The target is a peptidoglycan binding-like domain-containing protein from Alphaproteobacteria.

Target sequence: MPLRSQLFRDDARLQGCLVEDRWHVTPGSAGDYVHRIQVALMQLDGLRIDAGELAAKRYGTSTAAAVLQFKQNRDIVNRAYQTQADDIVGKMTIAALDEEMLEAERSRTITSETHICSFDQKSDFEV

Starting minibinder: STAEKIRLHADNVPYVAGAIVEIAENNEPGDPEAIEKIEVLAETIDALLEAIPWLTEKLIEELSQ

Predicted complex (target, then binder):
Amino acid sequence: MPLRSQLFRDDARLQGCLVEDRWHVTPGSAGDYVHRIQVALMQLDGLRIDAGELAAKRYGTSTAAAVLQFKQNRDIVNRAYQTQADDIVGKMTIAALDEEMLEAERSRTITSETHICSFDQKSDFEV
Amino acid sequence: STAEKIRLHADNVPYVAGAIVEIAENNEPGDPEAIEKIEVLAETIDALLEAIPWLTEKLIEELSQ
């Protein structure tokens, strides 16, 4: 299933990451696709990423550490090849980021849409 | 925990804002690379601020169960 979150769905590079192992995202990468990953890591888990890496949209050591922490928090390990998480964004990691970002985006959209209506409709209020 | 995530997000905002100030103070006016970096960091702050109300609503829901 393709990436669905607003953060990721229009990024062709990350769509490739979801379906082909050769397109995993590794330290040394740079670009808008790295920035989208960095935003998700900070927004979902509050992980701190070096401001220089954020500004340059670069997957450096701080971004790599954040990726590792995200994967450890969710026990994302490809047992066919590994015994513990690494600092690479592959299929499992981008899928997990996308699923969680989609959920967060849906919650934000629902909250924004209901503010005006709930302000004027006390009769629908349930105690 | 959701409360810890709120704290982490709130702590990241002044960190990123401090980086914006540092770039502004250490670069020539009109430097297009410095401007681009500041725009990226401002976008990052917007994302952090967007998450805090969502996490707060989630925390309220958890405490109400």
């Amino acid at each position: 299933m393709p990436l669905r979150s607003q953060l990721f769905r229009d990024d062709a590079r990350l769509q490739g990451c979801l379906v082909e192992d050769r397109w995993h995202v590794t330290p040394g990468s740079a670009g808008d696709y790295v920035h989208r990953i960095q935003v998700a890591l900070m927004q979902l888990d509050g992980l701190r990423i070096d401001a220089g890496e954020l500004a340059a949209k670069r997957y450096g050591t701080s971004t790599a550490a954040a990726v590792l922490q995200f994967k450890q928090n969710r026990d994302i390990v490809n047992r066919a090849y590994q015994t513990q998480a690494d600092d690479i964004v592959g299929k499992m990691t981008i899928a997990a980021l996308d699923e969680e970002m989609l959920e967060a985006e849906r919650s934000r959209t629902i909250t924004s849409e209901t503010h005006i209506c709930s302000f004027d409709q006390k009769s629908d209020f349930e105690v | 925990s959701t409360a810890e995530k709120i704290r982490l997000h709130a702590d990241n905002v002044p960190y990123v804002a401090g980086a914006i100030v540092e770039i502004a103070e250490n670069n020539e006016p009109g430097d297009p690379e410095a401007i681009e970096k500041i725009e990226v960091l401002a976008e990052t702050i917007d994302a952090l601020l967007e998450a805090i109300p969502w996490l707060t609503e989630k925390l309220i829901e958890e405490l109400s169960q």

The structures and binding outcomes described here were all computed, and no measurement stands behind them.

Owing to the change A51L, the predicted complex weakened relative to the starting design, which served as the template until a mutant bettered it. Ala51, in the binder's second helix, had rested against target Gln43. Leucine kept that contact and reached target Arg108, while binder Trp54 gained contacts with Arg108 and Thr111. In the first helix, however, Lys5 lost its salt bridge to target Asp45 and His9 stopped packing against Gln43. The larger side chain may have disturbed the seating of the two helices, and the change was dropped.

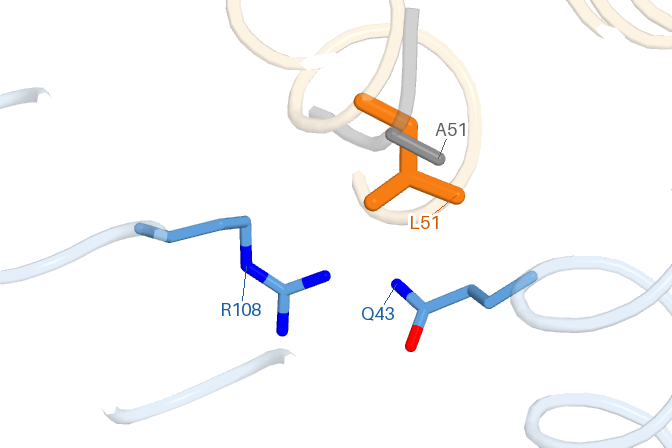
The A51L change beside target Gln43 and Arg108, with the old side chain in gray, the new one in orange and target residues in blue. Here and below, any dashes link polar atoms that lie close in one sampled model; the text goes by what most predictions agree on, which may be fewer bonds.

With L55H, predicted binding improved. Leu55, in the second helix, had made no lasting contact with the target, whereas histidine formed a hydrogen bond to the backbone of target Gln43. An imidazole NH is a good partner for a backbone carbonyl, and this pairing probably outweighed the loss of packing between binder His9 and target Gly46. The mutant became the template.

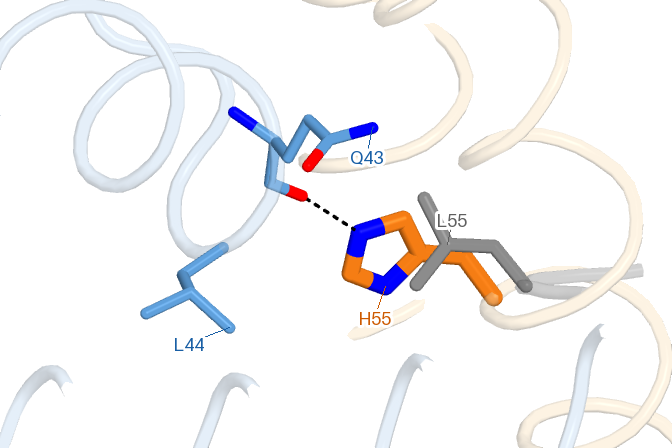
The L55H change with target Gln43 and Leu44.

When E61R was tried, binding to the target held steady in the model. Glu61, near the binder's C-terminus, had no persistent partner, and arginine only grazed target Ser107. The position seemed too peripheral for even a reversal of charge to matter, and the template kept its glutamate.

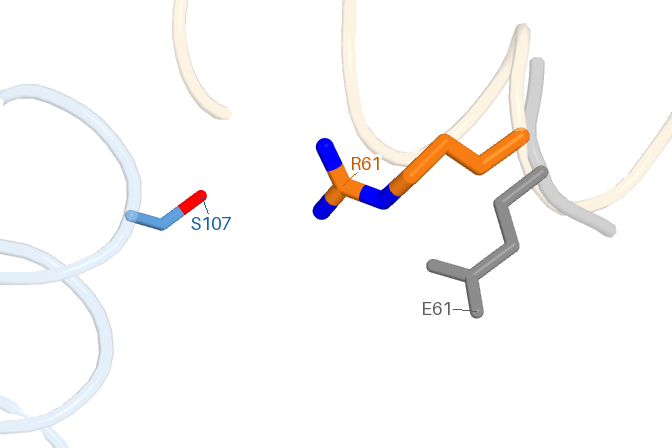
The E61R change with target Ser107.

The predicted effect of H55Y on binding was detrimental. Tyrosine preserved the hydrogen bond to the backbone of target Gln43 and added one to that of Leu44, which binder Lys5 now also engaged. The added bonds did not explain the result. One possibility is that the longer phenolic side chain fitted this stretch of backbone less comfortably than the compact imidazole. His55 stayed.

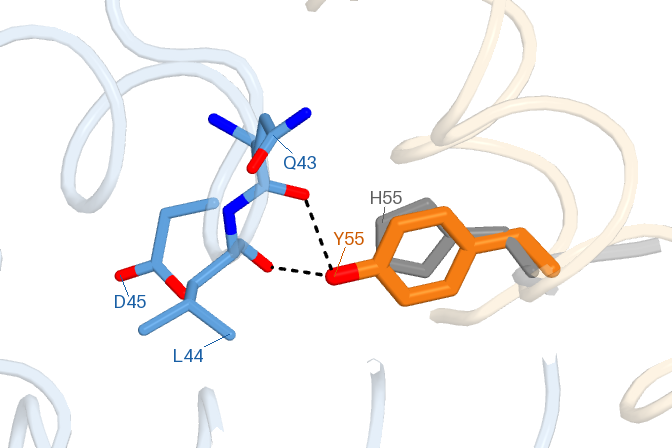
The H55Y change with target Gln43, Leu44 and Asp45.

L8I, within the binding region of the first helix, was predicted to disfavor binding. Isoleucine lay against target Gly46 as leucine had. Elsewhere, binder Trp54 gained packing with target Leu44, and binder Asn12 lost its contact with target Met42. Glycine has no side chain, so its neighbor must fit directly against the backbone, and the β-branched isoleucine may have matched that surface less well. Leucine was retained.

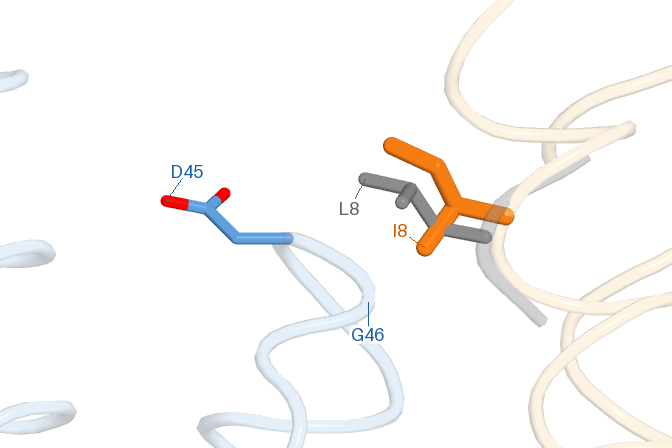
The L8I change with target Asp45 and Gly46.

In terms of binding the target, L8F presumably made the binder inferior to the template. Phenylalanine also covered target Gly46, and no other contact shifted, leaving no obvious cause. Taken with the isoleucine mutant, the result suggested that hydrophobicity was not enough here and that the shape of leucine mattered. The change was set aside.

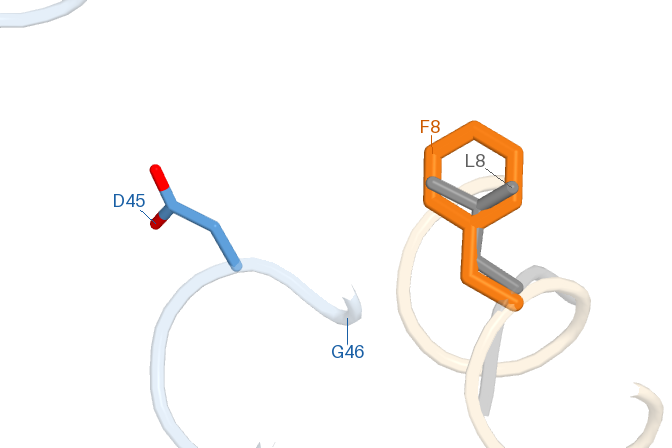
The L8F change with target Asp45 and Gly46.

After L48M, the modelled complex stayed about as stable as before. Methionine took over the contact that leucine had made from the second helix to target Met42, while binder Asn12 and Leu41 gained packing with target Arg48 and Ala51, respectively. The two side chains are nonpolar and similar in volume, and either appeared adequate beside Met42. The template kept Leu48.

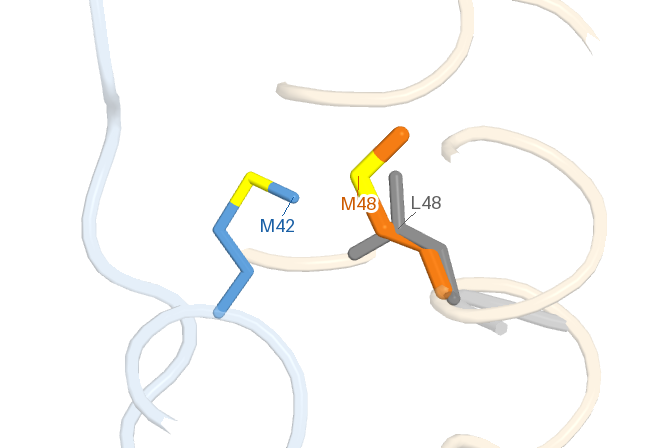
The L48M change with target Met42.

With N12D, predicted binding held steady. Asn12, in the first helix, had touched target Met42 and formed hydrogen bonds to the Gly46 backbone and to Arg48. Aspartate gave up Met42 and Gly46, instead lying against Arg48 and forming a salt bridge with it. Binder His9 and Leu41 also picked up packing with target Gly46 and Ala51. A carboxylate complements arginine but lacks the amide's hydrogen bond donor, so gain and loss plausibly cancelled. Asn12 remained.

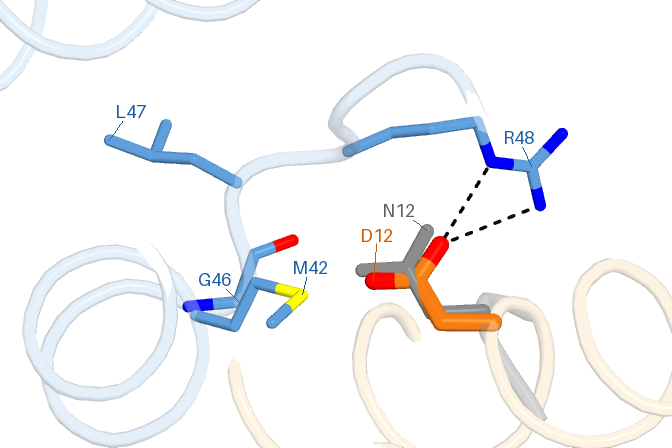
The N12D change with target Met42, Gly46, Leu47 and Arg48.

When H55R was tried, binding dropped sharply, according to the model. Arginine formed hydrogen bonds to the backbone of target Gln43 and Leu44 and lay against Leu44, where histidine had bonded only to Gln43. Binder Asn12 gained a bond to the target Leu47 backbone, while binder Glu50 lost its packing with target Arg108. As with tyrosine, a longer side chain made more bonds yet fared worse. The cost of ordering a flexible, charged group and stripping it of water may have contributed. Histidine was kept.

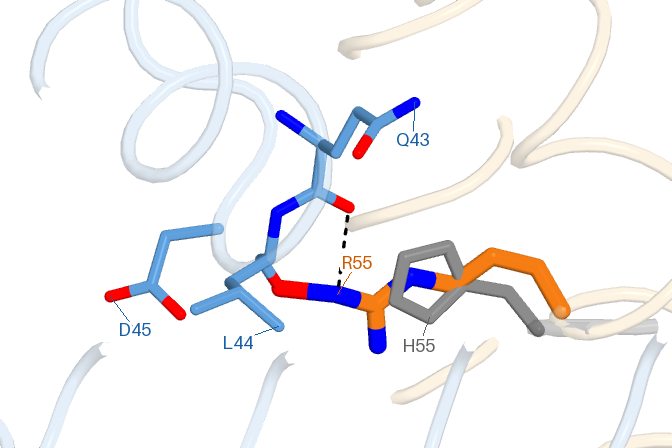
The H55R change with target Gln43, Leu44 and Asp45.

The computed effect of W54R on binding was strongly detrimental. Trp54, in the second helix, had packed against target Ala104. Arginine still reached Ala104 but brought a positive charge close to target Arg108, and binder His9 moved its packing from target Gln43 to Gly46. Repulsion and the loss of the broad indole surface were both likely causes, although this mutant could not separate them. The template retained Trp54.

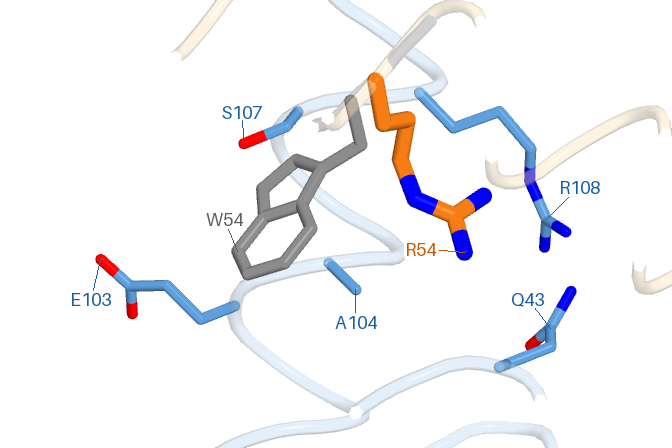
The W54R change with target Gln43, Glu103, Ala104, Ser107 and Arg108.

H9N, in the binding face of the first helix, was predicted to favor binding. Asparagine kept the hydrogen bonds that histidine had made to the backbone of target Met42 and Gln43, but no longer packed against Gln43. Binder Asn12 gained a bond to the target Leu47 backbone and binder His55 settled against target Leu44, although binder Glu50 lost packing with target Arg108. The smaller amide may have satisfied the same backbone groups while letting neighboring residues sit closer. This mutant, carrying both Asn9 and His55, became the template.

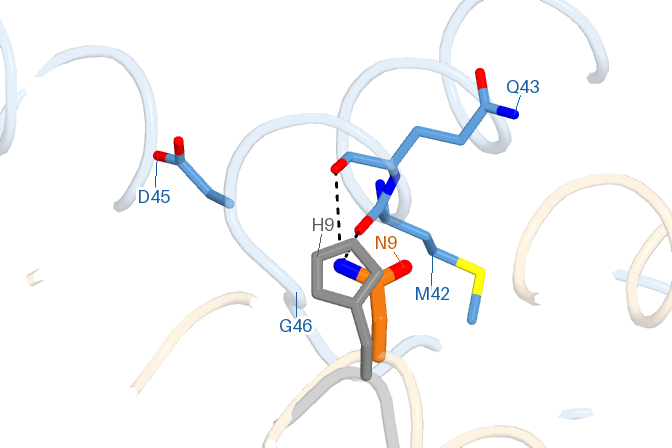
The H9N change with target Met42, Gln43, Asp45 and Gly46.

As a partner for the target, the H55N mutant was presumably inferior to the template. His55 had been bonded to the backbone of target Gln43 and packed against Leu44. Asparagine lost both interactions and merely brushed Gln43, apparently because it was too short. The exchange that had helped at position 9 thus did not transfer to position 55, where histidine stayed.

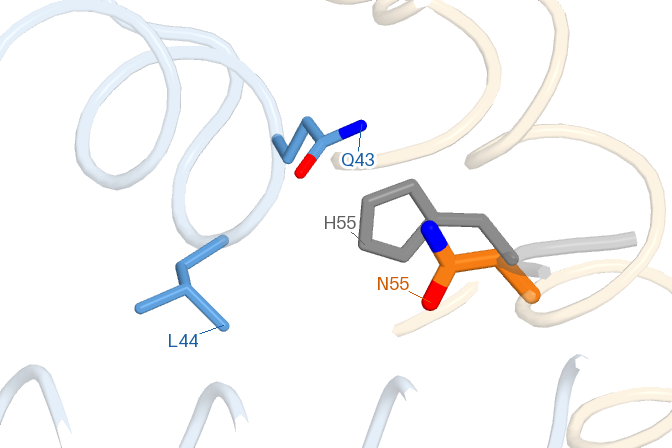
The H55N change with target Gln43 and Leu44.

Following A47F, the predicted complex was about as strong as before. Ala47, in the second helix, had packed against target Gln43 and formed a hydrogen bond to it through the binder's own backbone. Phenylalanine kept both interactions and extended to target Val39, and binder Glu43 gained a hydrogen bond to target His35. There was evidently room for a ring, but filling it brought no clear benefit, and the change was not adopted.

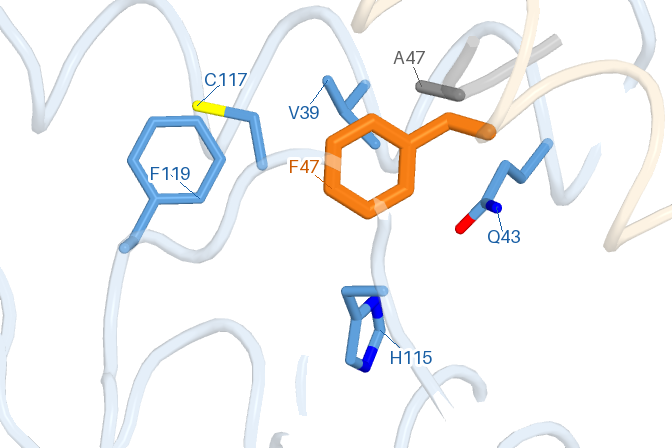
The A47F change with target Val39, Gln43, His115, Cys117 and Phe119.

With E57P, predicted binding weakened. Glu57 had lain against target Thr111, whereas proline made only a glancing contact with Ser107. Binder Glu50 regained packing with target Arg108, but binder Asn9 lost its bond to the target Gln43 backbone. Proline lacks the amide hydrogen that sustains a helix, so it may have distorted the second helix, with effects reaching across the interface. Glu57 was retained.

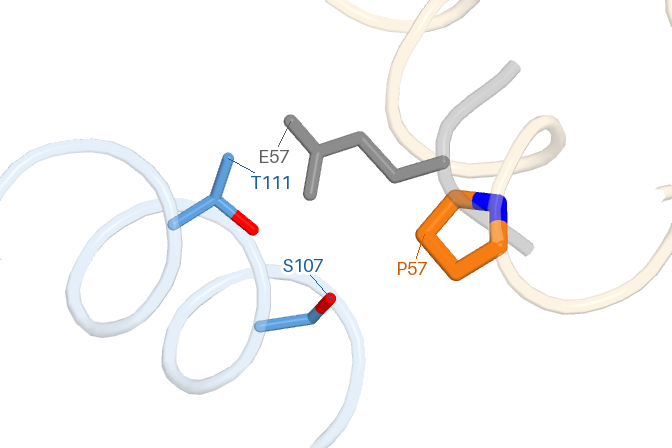
The E57P change with target Ser107 and Thr111.

When D11S was tried, modelled binding held steady. Asp11, in the first helix, had formed its hydrogen bond to target Arg48 through the binder backbone, and serine did the same. The carboxylate therefore seemed dispensable despite the nearby positive charge. The template was left unchanged.

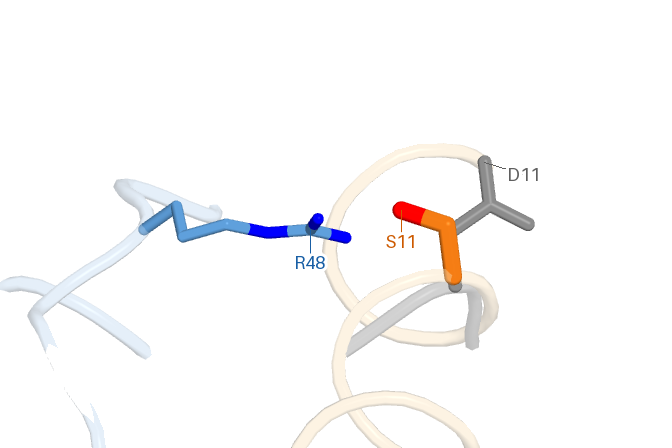
The D11S change with target Arg48.

The predicted effect of A51R on binding was severely detrimental. Arginine kept alanine's contact with target Gln43, and it also packed against target Ala104 and bonded to its backbone. These gains did not account for the outcome. Since leucine had also fared poorly here, crowding was a reasonable inference, perhaps aggravated by a positive charge in the vicinity of target Arg108. Ala51 stayed.

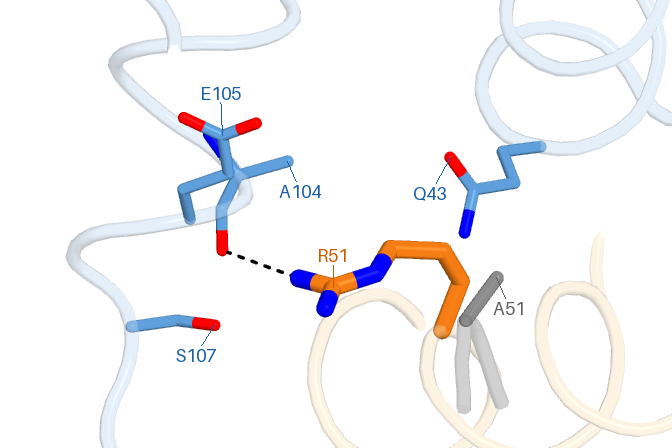
The A51R change with target Gln43, Ala104, Glu105 and Ser107.

A47S, within the binding region of the second helix, had a neutral influence on predicted binding. Like alanine and phenylalanine, serine packed against target Gln43 and preserved the hydrogen bond from the binder backbone. An interaction that needs no particular side chain would explain this tolerance. Alanine was kept.

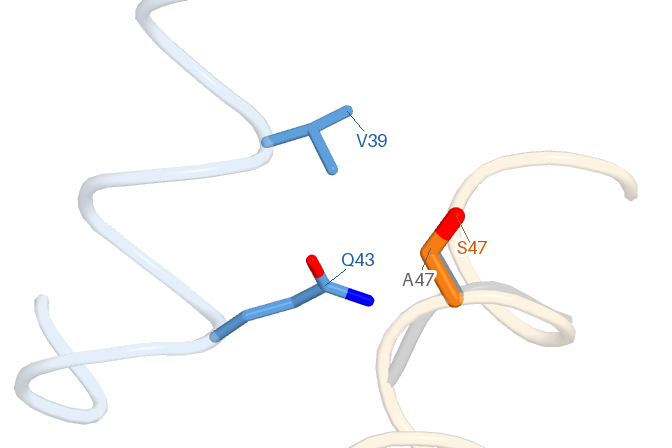
The A47S change with target Val39 and Gln43.

The best design overall was the H9N mutant, which differed from the starting sequence only by L55H and H9N. It was predicted to bind far better than the starting design, and its interface was modelled with confidence.

Final minibinder: STAEKIRLNADNVPYVAGAIVEIAENNEPGDPEAIEKIEVLAETIDALLEAIPWHTEKLIEELSQ

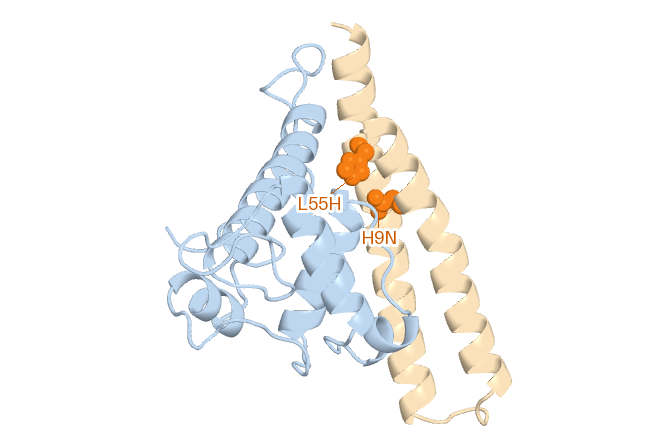
The whole final complex, with the target in pale blue, the binder in pale orange and the side chains that differ from the start as orange spheres.

The predictions favored a binder that meets the target backbone from Met42 to Leu47 with polar side chains of the proper reach. Asparagine was preferred to histidine at binder position 9, facing Met42 and Gln43. At position 55, histidine outperformed the nonpolar leucine, the shorter asparagine and the longer tyrosine and arginine. Position 12 accepted either asparagine or aspartate beside target Arg48.

Around these polar contacts, the models favored leucine at binder position 8 over target Gly46, leucine or methionine at 48 against Met42, a small alanine at 51 against Gln43, and tryptophan at 54 against Gln43 and Ala104. Binder Tyr15, Lys37, Val40, Leu41 and Thr44 supplied further packing, and Glu50 formed a salt bridge with target Arg108, but these positions were never varied. Positions 11, 47 and 61 tolerated the changes tried.

The predictions argued against arginine at binder positions 51, 54 and 55, added bulk at 51, a β-branched or aromatic residue at 8, and proline at 57. Several disfavored mutants gained contacts, so the fit of a side chain appeared to be a better guide than the number of interactions it made.